# Remodeling a three-sided contact on an AraC-type effector-binding domain

## Sequences and site

The target is an AraC effector-binding domain-containing protein from Ignavibacteria, possibly one domain of a longer chain: MSFKYEIKEQRIQPTASIRTRTSLSQLPDTIRKSYQDISAHLEKTGVICSGAPFAIYYNMDINDIDVELGFPVGKDIREKNEIKNSIIPAGKVLQFTHIGPYSELEKTYGDAMKWVKENNISTTGTICEFYLNDPATTPPSDLETEIRFYIK

The binder is a 70-residue helical minibinder, and the first incumbent is the starting design: MSREERARLYRELIEALRNDDMERAREVIRKLAAAGEAFKVLRFIVAIYQYGNPEAEEVFEQVERMFVEQ

A model of the two together, with the target as the first chain:
């Protein structure tokens, strides 16, 4: 939009989510099952997503990734197995949007981290990503990923 | 790792995931991670599965464009 980086207050957002610990090598099984199970459950129970699918990374150690995967919802869900009523946490965030292929996200993160450092902002290490459009139907150059760094 | 070897490994990962060959996928992921590609591999995996619909071919074609053909 007109601002590259925006500091804002994230309000608590109810979600239908799975939070799990995994490794990068196991991630395909974990992510596939998580999003597939949540999506199927919401459809079966008639719950409409209130926004884009998201991932919250509490830790990105490739041997011990602490990730929450899910969809924002407008009402409580019936919990099933690992699928929980959860939240996108409230807090101060730095928000920015990546427009383009996911393979280019590393540069966008680098630019954001540089900006954060230059402005004397401390991050908590928690990062939320929202995938605003579907890669199956969106050309890579038009993909939009909204990113929020939780900050102190 | 050369650009060509990186591209070959991502094509191999696409093929492994398309065929549900998870042992092969894990091995390729470990190679890419060892080569410093962990961040991109994570995004590669998210790109395939984040909408909860593993509609295989359109997503895999887009992932190839994003991670191999650039």

All structures and outcomes here are computed, not measured, and real binding may differ.

The modelled site has three parts. Target residues Leu24 to Gln36 form a helical face rich in both nonpolar and charged side chains, and binder helix 2 lies against it. Tyr102, Leu105, Glu106 and Tyr109 form a second helical face, bordered by strand residues Tyr57, Glu129 and Tyr131. The third part is a proline-rich loop, Leu132 to Leu143, which meets binder helix 4. Binder helix 3 runs through the middle and touches all three, and Tyr51, in the loop just after it, reaches Pro53, Tyr131 and Pro135 of the target.

## Helix 3 and the loop that follows it

Round 1 combines Phe39Leu, Ala47Leu and Tyr51His. Under these mutations, the interface is predicted to become much weaker than the incumbent's, so the starting design stays. Phe39 covers target Leu105, Glu106 and Tyr109, whereas Leu39 makes only marginal contact with Met60 and Glu106. Leu47 adds Pro135 to Tyr102, and His51 loses Asn133 and Pro135. The smaller, non-aromatic residue at 39 plausibly contributes, but the three effects are not separated.

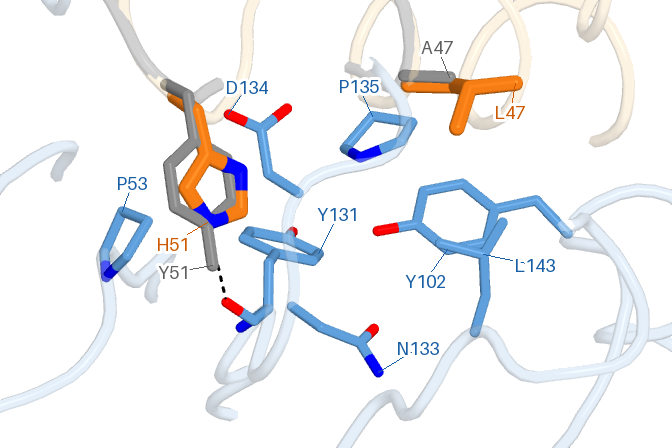
Close-up of Tyr51His and Ala47Leu near target residues Tyr102, Tyr131, Asp134 and Pro135, with the old side chains gray, the new ones orange and the target blue. Only one of the repeated predictions is pictured each time, with dashes for its possible hydrogen bonds; the discussion ignores those that don't recur across predictions.

Round 2 brings together Arg26Tyr, Tyr51Lys and Phe67Met. The combination likely disfavors complex formation by a large margin in the model, and the incumbent is retained. The variant cannot be placed reliably on the target, so its new contacts are unknown. In the incumbent, Arg26 on helix 2 forms a salt bridge with target Asp29, which an uncharged tyrosine cannot replace; that may be part of the loss.

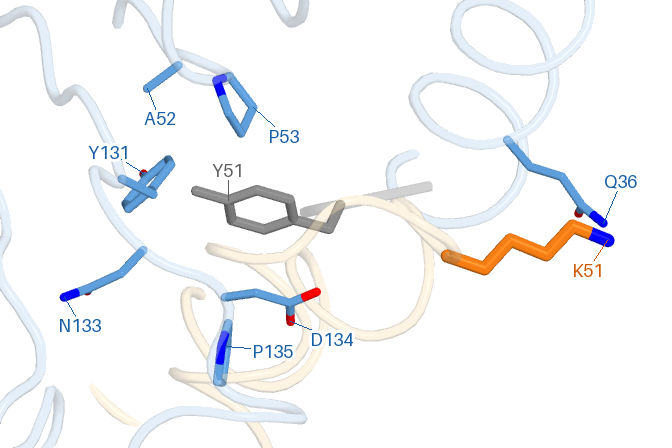
Close-up of Tyr51Lys, laid onto the earlier design's pose, near target residues Pro53, Tyr131, Asp134 and Pro135.

Round 3 tests Ala47Leu alone. The variant is predicted to bind the target far less avidly than the incumbent, which is kept. Leu47 still touches Tyr102 and gains Pro135, so the contacts themselves do not explain the loss. A likely reason is size: the bulkier side chain may not fit between helix 3 and the target.

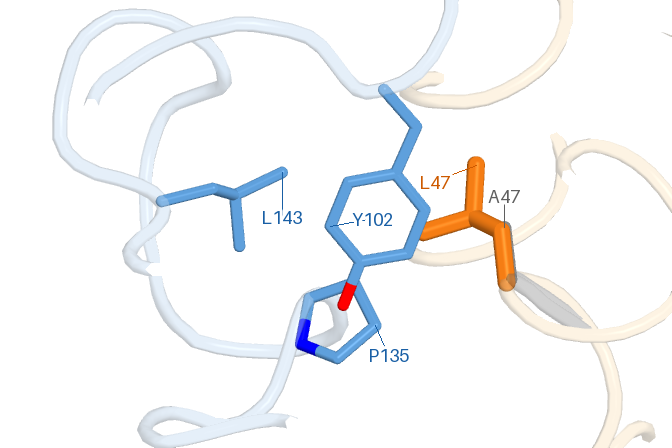
Close-up of Ala47Leu near target residues Tyr102, Pro135 and Leu143.

Round 4 is Gln50Val, one turn further along helix 3. The model estimates that this mutation boosts binding, and the variant becomes the incumbent. Gln50 hydrogen-bonds to target Tyr102 and touches Tyr35, Tyr131 and Pro135. Val50 gives up the hydrogen bond and Tyr102 but gains Pro53. A nonpolar side chain probably suits these aromatic and proline surroundings better than an amide.

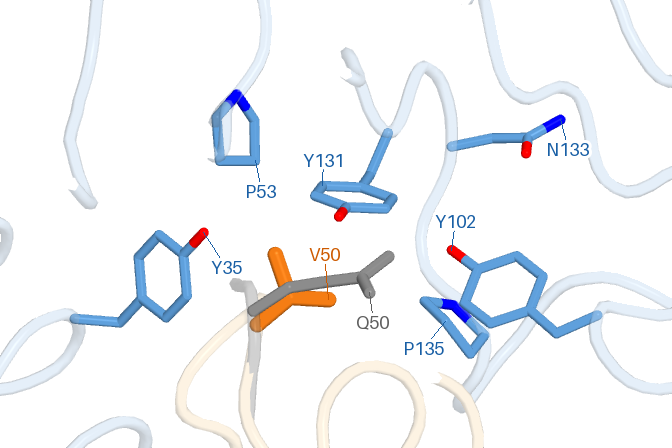
Close-up of Gln50Val near target residues Tyr35, Pro53, Tyr102, Tyr131 and Pro135.

Round 5 joins Arg43His on helix 3, Pro54Tyr in the loop and Phe67Tyr on helix 4. The predicted outcome for engagement of the target is an improvement, and all three mutations are carried forward. His43 replaces a salt bridge to Glu129 with a hydrogen bond to the same residue, keeps Tyr102 and Leu105, and loses the hydrogen bond to Tyr109. Tyr54 newly reaches Arg32 and Gln36, where Pro54 has no steady contact. Tyr67 keeps Ser103 but not Tyr102. The added contacts from Tyr54 may help, though no single mutation can claim the gain.

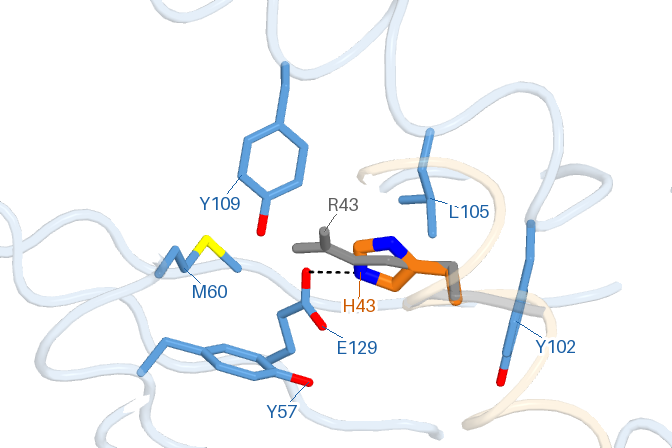
Close-up of Arg43His near target residues Tyr102, Leu105, Tyr109 and Glu129.

Round 6 is Tyr51Phe. Under this mutation, the interface is predicted to become neither stronger nor weaker, and the incumbent remains. Phe51 keeps every side-chain neighbor of Tyr51, from Pro53 to Pro135, and loses only the hydrogen bond to the backbone of Tyr131. The aromatic ring therefore seems to matter more than the hydroxyl.

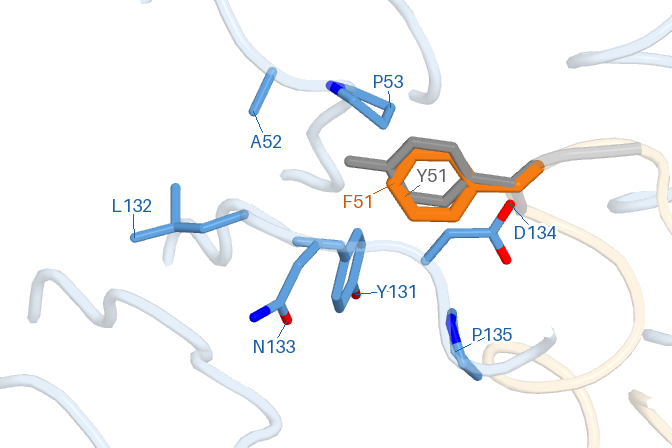
Close-up of Tyr51Phe near target residues Pro53, Tyr131, Asn133, Asp134 and Pro135.

Round 7 is Val46Ala. It likely leaves complex formation unaffected in the model, so valine stays. Both side chains rest against target Tyr131, and the smaller alanine apparently suffices there.

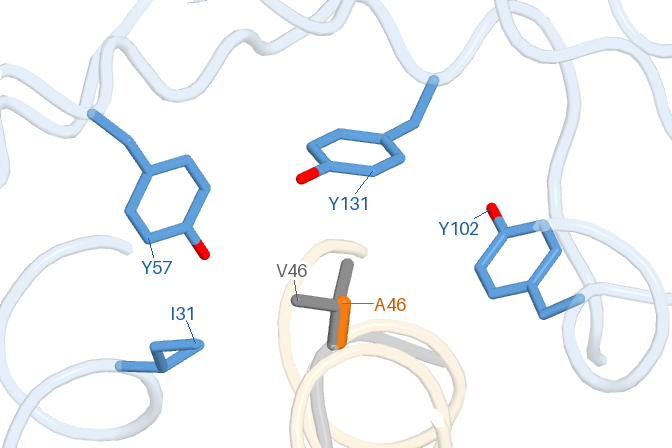
Close-up of Val46Ala near target residues Ile31, Tyr57, Tyr102 and Tyr131.

## Helix 4 and the proline-rich loop

Round 8 is Gln62Asn. The variant is predicted to bind about as well as the incumbent, which is not replaced. Asn62 retains the hydrogen bonds to the backbone of target Pro135 and Thr138 and the contact with Pro140, losing only Ala136. The shorter side chain carries the same amide, which probably explains the tie.

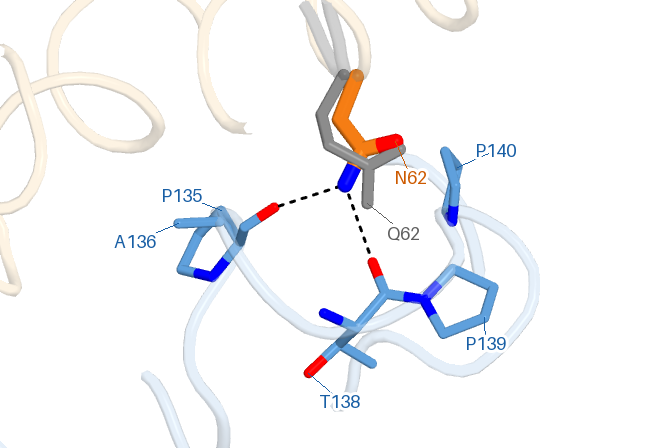
Close-up of Gln62Asn near target residues Pro135, Ala136, Thr138 and Pro140.

Round 9 is Val63Ala, one residue along. The model estimates no change in binding, and the incumbent stands. Neither side chain has a steady contact with the target, which fits the result.

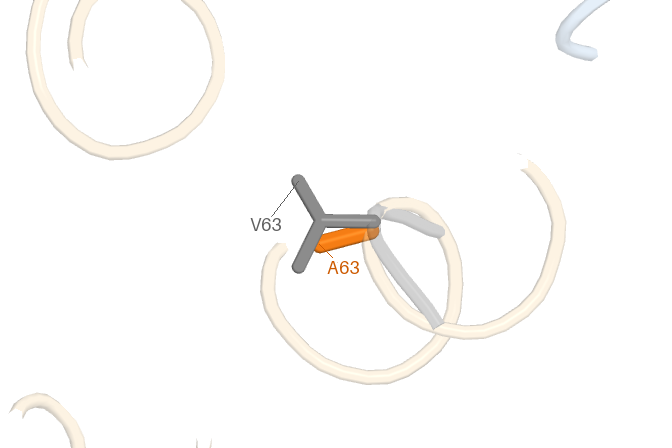
Close-up of Val63Ala, with no target residue close enough to be drawn.

## Across helix 3 to its flanks

Round 10 combines Ala47Ile, Val50Phe and Tyr51Glu. The predicted outcome for engagement of the target is a large loss, and none of the three is kept. Ile47 holds the same contacts as Ala47, and Phe50 adds Asp134 to those of Val50. Glu51, however, loses the Pro53, Tyr131 and Pro135 contacts and puts its negative charge close to Asp134. That repulsion is a plausible contributor, without excluding the added bulk at 47 and 50.

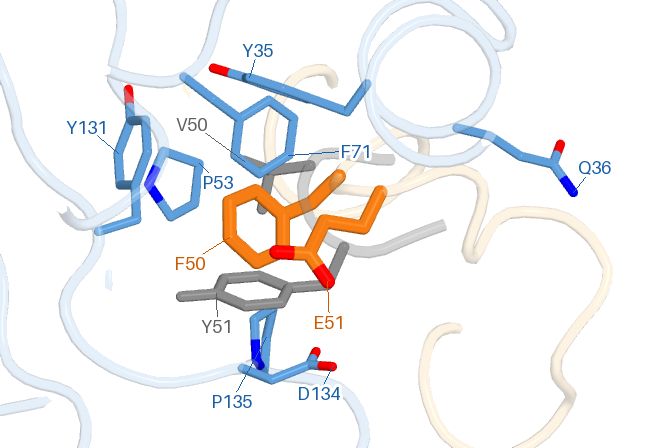
Close-up of Tyr51Glu and Val50Phe near target residues Tyr35, Pro53, Tyr131, Asp134 and Pro135.

Round 11 combines Arg26Gly, Phe39Arg and Gln62Ile. Under these mutations, the interface is predicted to become weaker, and the incumbent holds. Gly26 loses the salt bridge to Asp29, Arg39 keeps only Tyr109 of its three partners, and Ile62 keeps Ala136 but no hydrogen bonds. Each change removes contacts, so the loss is unsurprising but cannot be apportioned.

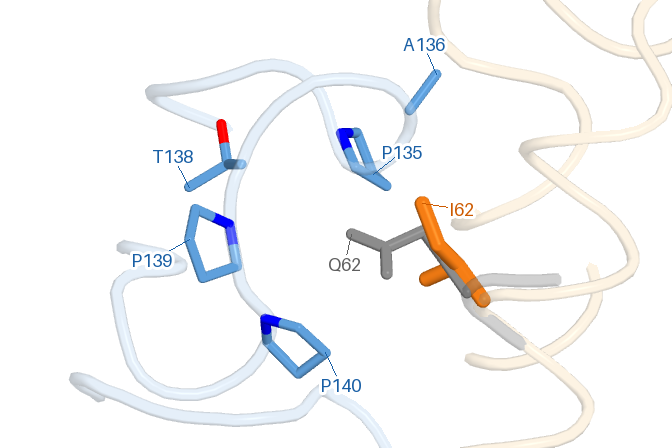
Close-up of Gln62Ile near target residues Pro135, Ala136, Thr138 and Pro140.

Round 12 combines His43Arg, Val50Arg and Tyr67Phe. Together they likely disfavor complex formation strongly in the model, and the incumbent is unchanged. Arg43 restores the salt bridge to Glu129 and the hydrogen bond to Tyr109. Arg50 hydrogen-bonds to Tyr102 and to the backbone of Asn133, and Phe67 regains Tyr102. Despite these polar gains the design falls well behind, perhaps because a charge at 50 sits poorly among aromatic and proline side chains.

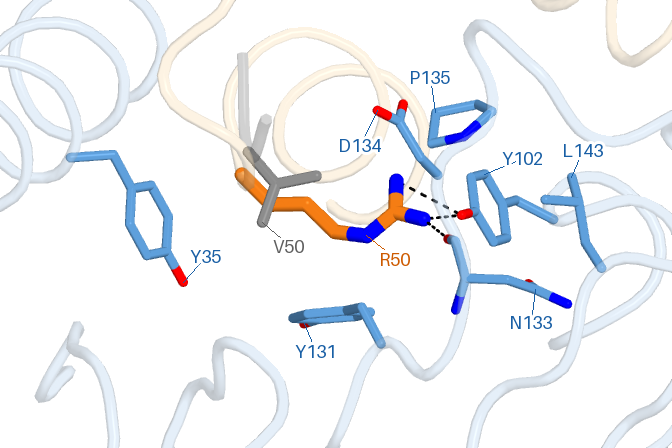
Close-up of Val50Arg near target residues Tyr35, Tyr102, Tyr131, Asn133 and Pro135.

## Helices 1 and 2 against the Leu24 to Gln36 face

Round 13 is Leu17Phe on helix 1. The variant is predicted to bind about as avidly as the incumbent, which is retained. Both residues meet target Pro28, and either nonpolar side chain appears to serve.

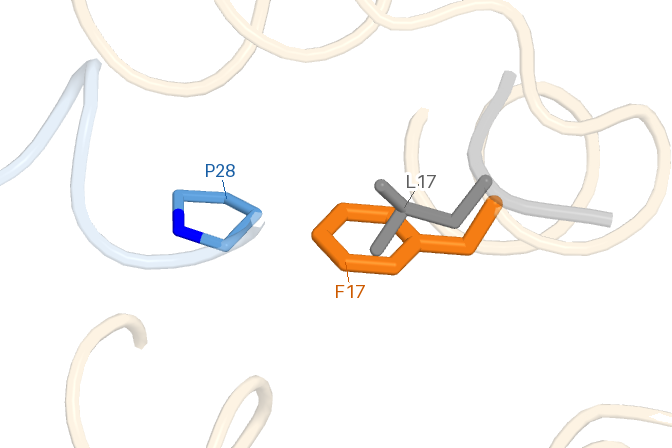
Close-up of Leu17Phe near target residue Pro28.

Round 14 combines Arg30Asp, Ala38Glu and Tyr49Leu. The model estimates that the set greatly diminishes binding, so it is dropped. The variant has no dependable placement, leaving its contacts unknown. In the incumbent, Tyr49 covers Pro28, Ile31 and Arg32; leucine offers no aromatic ring there, which may contribute alongside the two new negative charges.

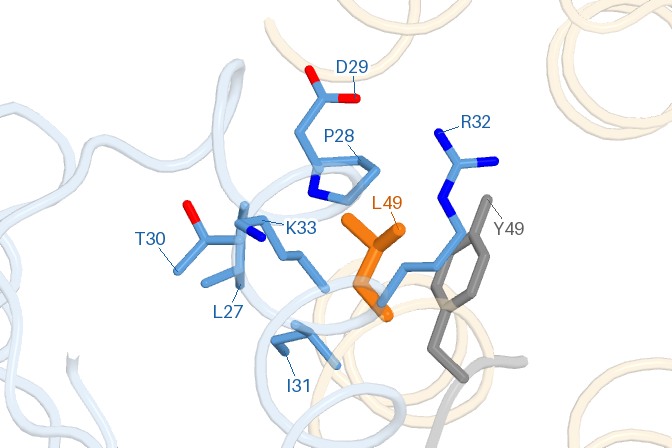
Close-up of Tyr49Leu, laid onto the earlier design's pose, near target residues Pro28, Ile31 and Arg32.

Round 15 is Arg30Lys. The predicted outcome for target engagement is no change, and arginine stays. Both side chains touch Ser25 and carry the same positive charge.

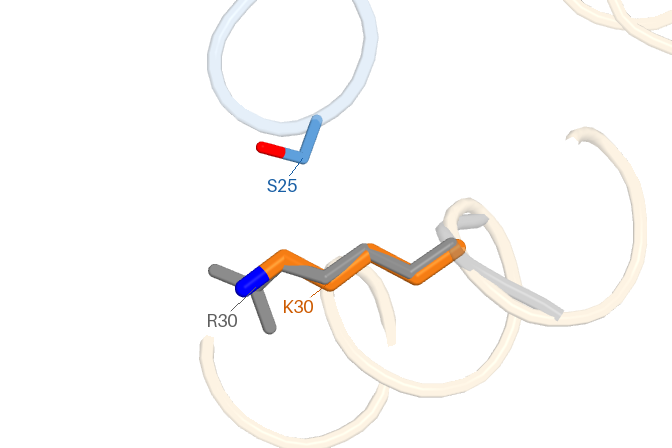
Close-up of Arg30Lys near target residue Ser25.

Round 16 combines Arg26Gln, Ala47Leu and Tyr67Arg. Under these mutations, the interface is predicted to become much weaker, and the incumbent survives. Gln26 exchanges the Asp29 salt bridge for a hydrogen bond to target Gln26, while Arg67 loses Ser103. Leu47 matches Ala47 in contacts, yet its bulk is again a likely contributor, given the loss it causes alone in the starting design.

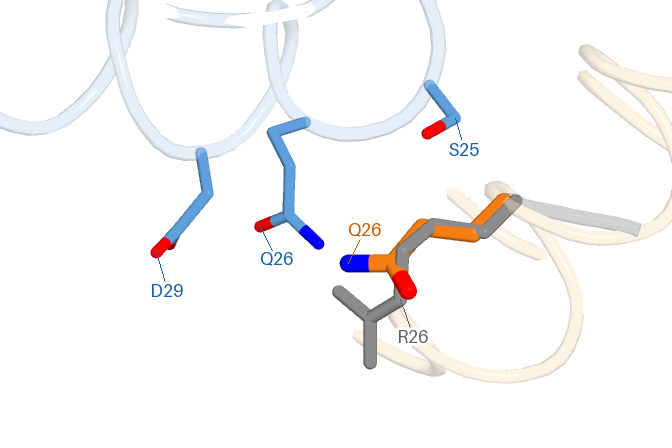
Close-up of Arg26Gln near target residues Ser25, Gln26 and Asp29.

Round 17 combines Asp20Thr, Arg26Lys and Tyr54Ala. The combination likely leaves complex formation unaffected in the model, and the incumbent is kept. Thr20 loses the salt bridge to Arg32, Lys26 keeps Ser25 but not the Asp29 salt bridge, and Ala54 loses Arg32 and Gln36. The contacts do not explain why so many losses cost so little.

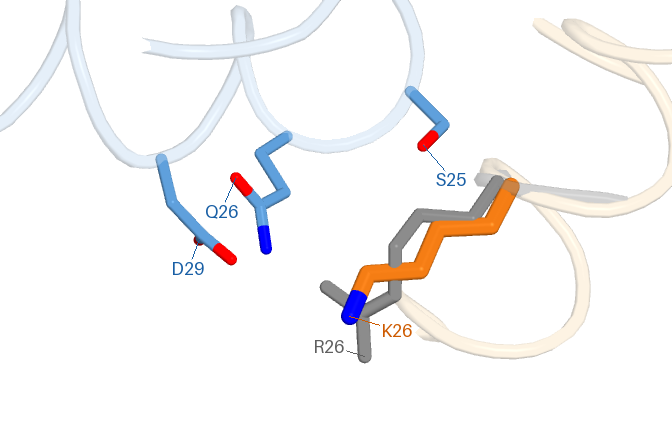
Close-up of Arg26Lys near target residues Ser25, Gln26 and Asp29.

## Helix 3 beside Glu129

Round 18 is His43Phe. The variant is predicted to bind less avidly than the incumbent, so histidine stays. Phe43 keeps Tyr102, Leu105 and Glu129 and gains Tyr109, but loses the hydrogen bond to Glu129. Leaving that acidic residue without a polar partner is the likely cost.

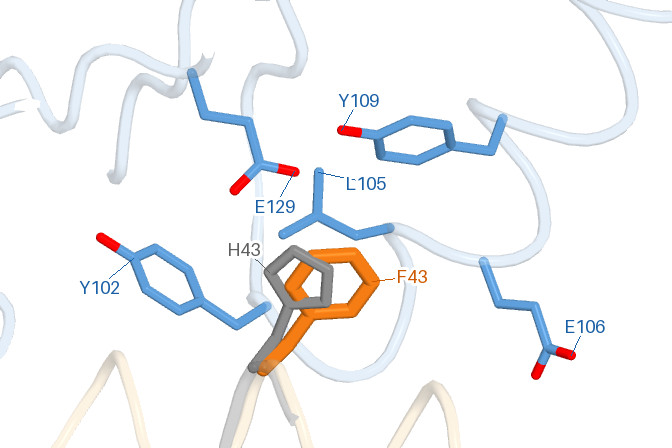
Close-up of His43Phe near target residues Tyr102, Leu105, Tyr109 and Glu129.

## The final design and what the site wants

The best design overall is the round 5 variant, which carries Gln50Val, Arg43His, Pro54Tyr and Phe67Tyr and is predicted to bind far better than the start: MSREERARLYRELIEALRNDDMERAREVIRKLAAAGEAFKVLHFIVAIYVYGNYEAEEVFEQVERMYVEQ

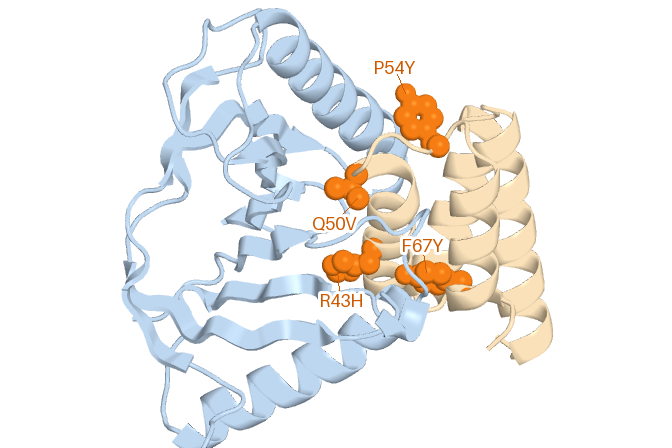
The whole final complex, with the target pale blue, the binder pale orange and the side chains that differ from the start as orange spheres.

The predictions favor a binder whose third helix is nonpolar and closely fitted at its center. Position 50 wants a compact nonpolar residue such as valine against Tyr35, Pro53, Tyr131 and Pro135; arginine and phenylalanine there appear only in losing combinations. Position 47 wants to stay small, since leucine alone is costly. Position 51 wants an aromatic ring, with or without the hydroxyl, while histidine, lysine and glutamate occur only in combinations that lose heavily.

Position 43 should offer Glu129 a polar partner; histidine does so in the best design, and phenylalanine is worse. Phe39 and Tyr49 look worth keeping for their broad aromatic contacts, though their replacements are never tested alone. On helix 4, an amide at 62 suits the loop backbone, and glutamine and asparagine are equivalent.

Facing Ser25 and Asp29, a positive charge at 26 and 30 is the safer choice, although the Asp29 salt bridge itself is not clearly essential. The value of Tyr54 and Tyr67 remains unresolved. Positions 17, 46 and 63 tolerate the conservative changes tried. Above all, the predictions advise against extra bulk at 47 and against judging a mutation by its number of contacts alone.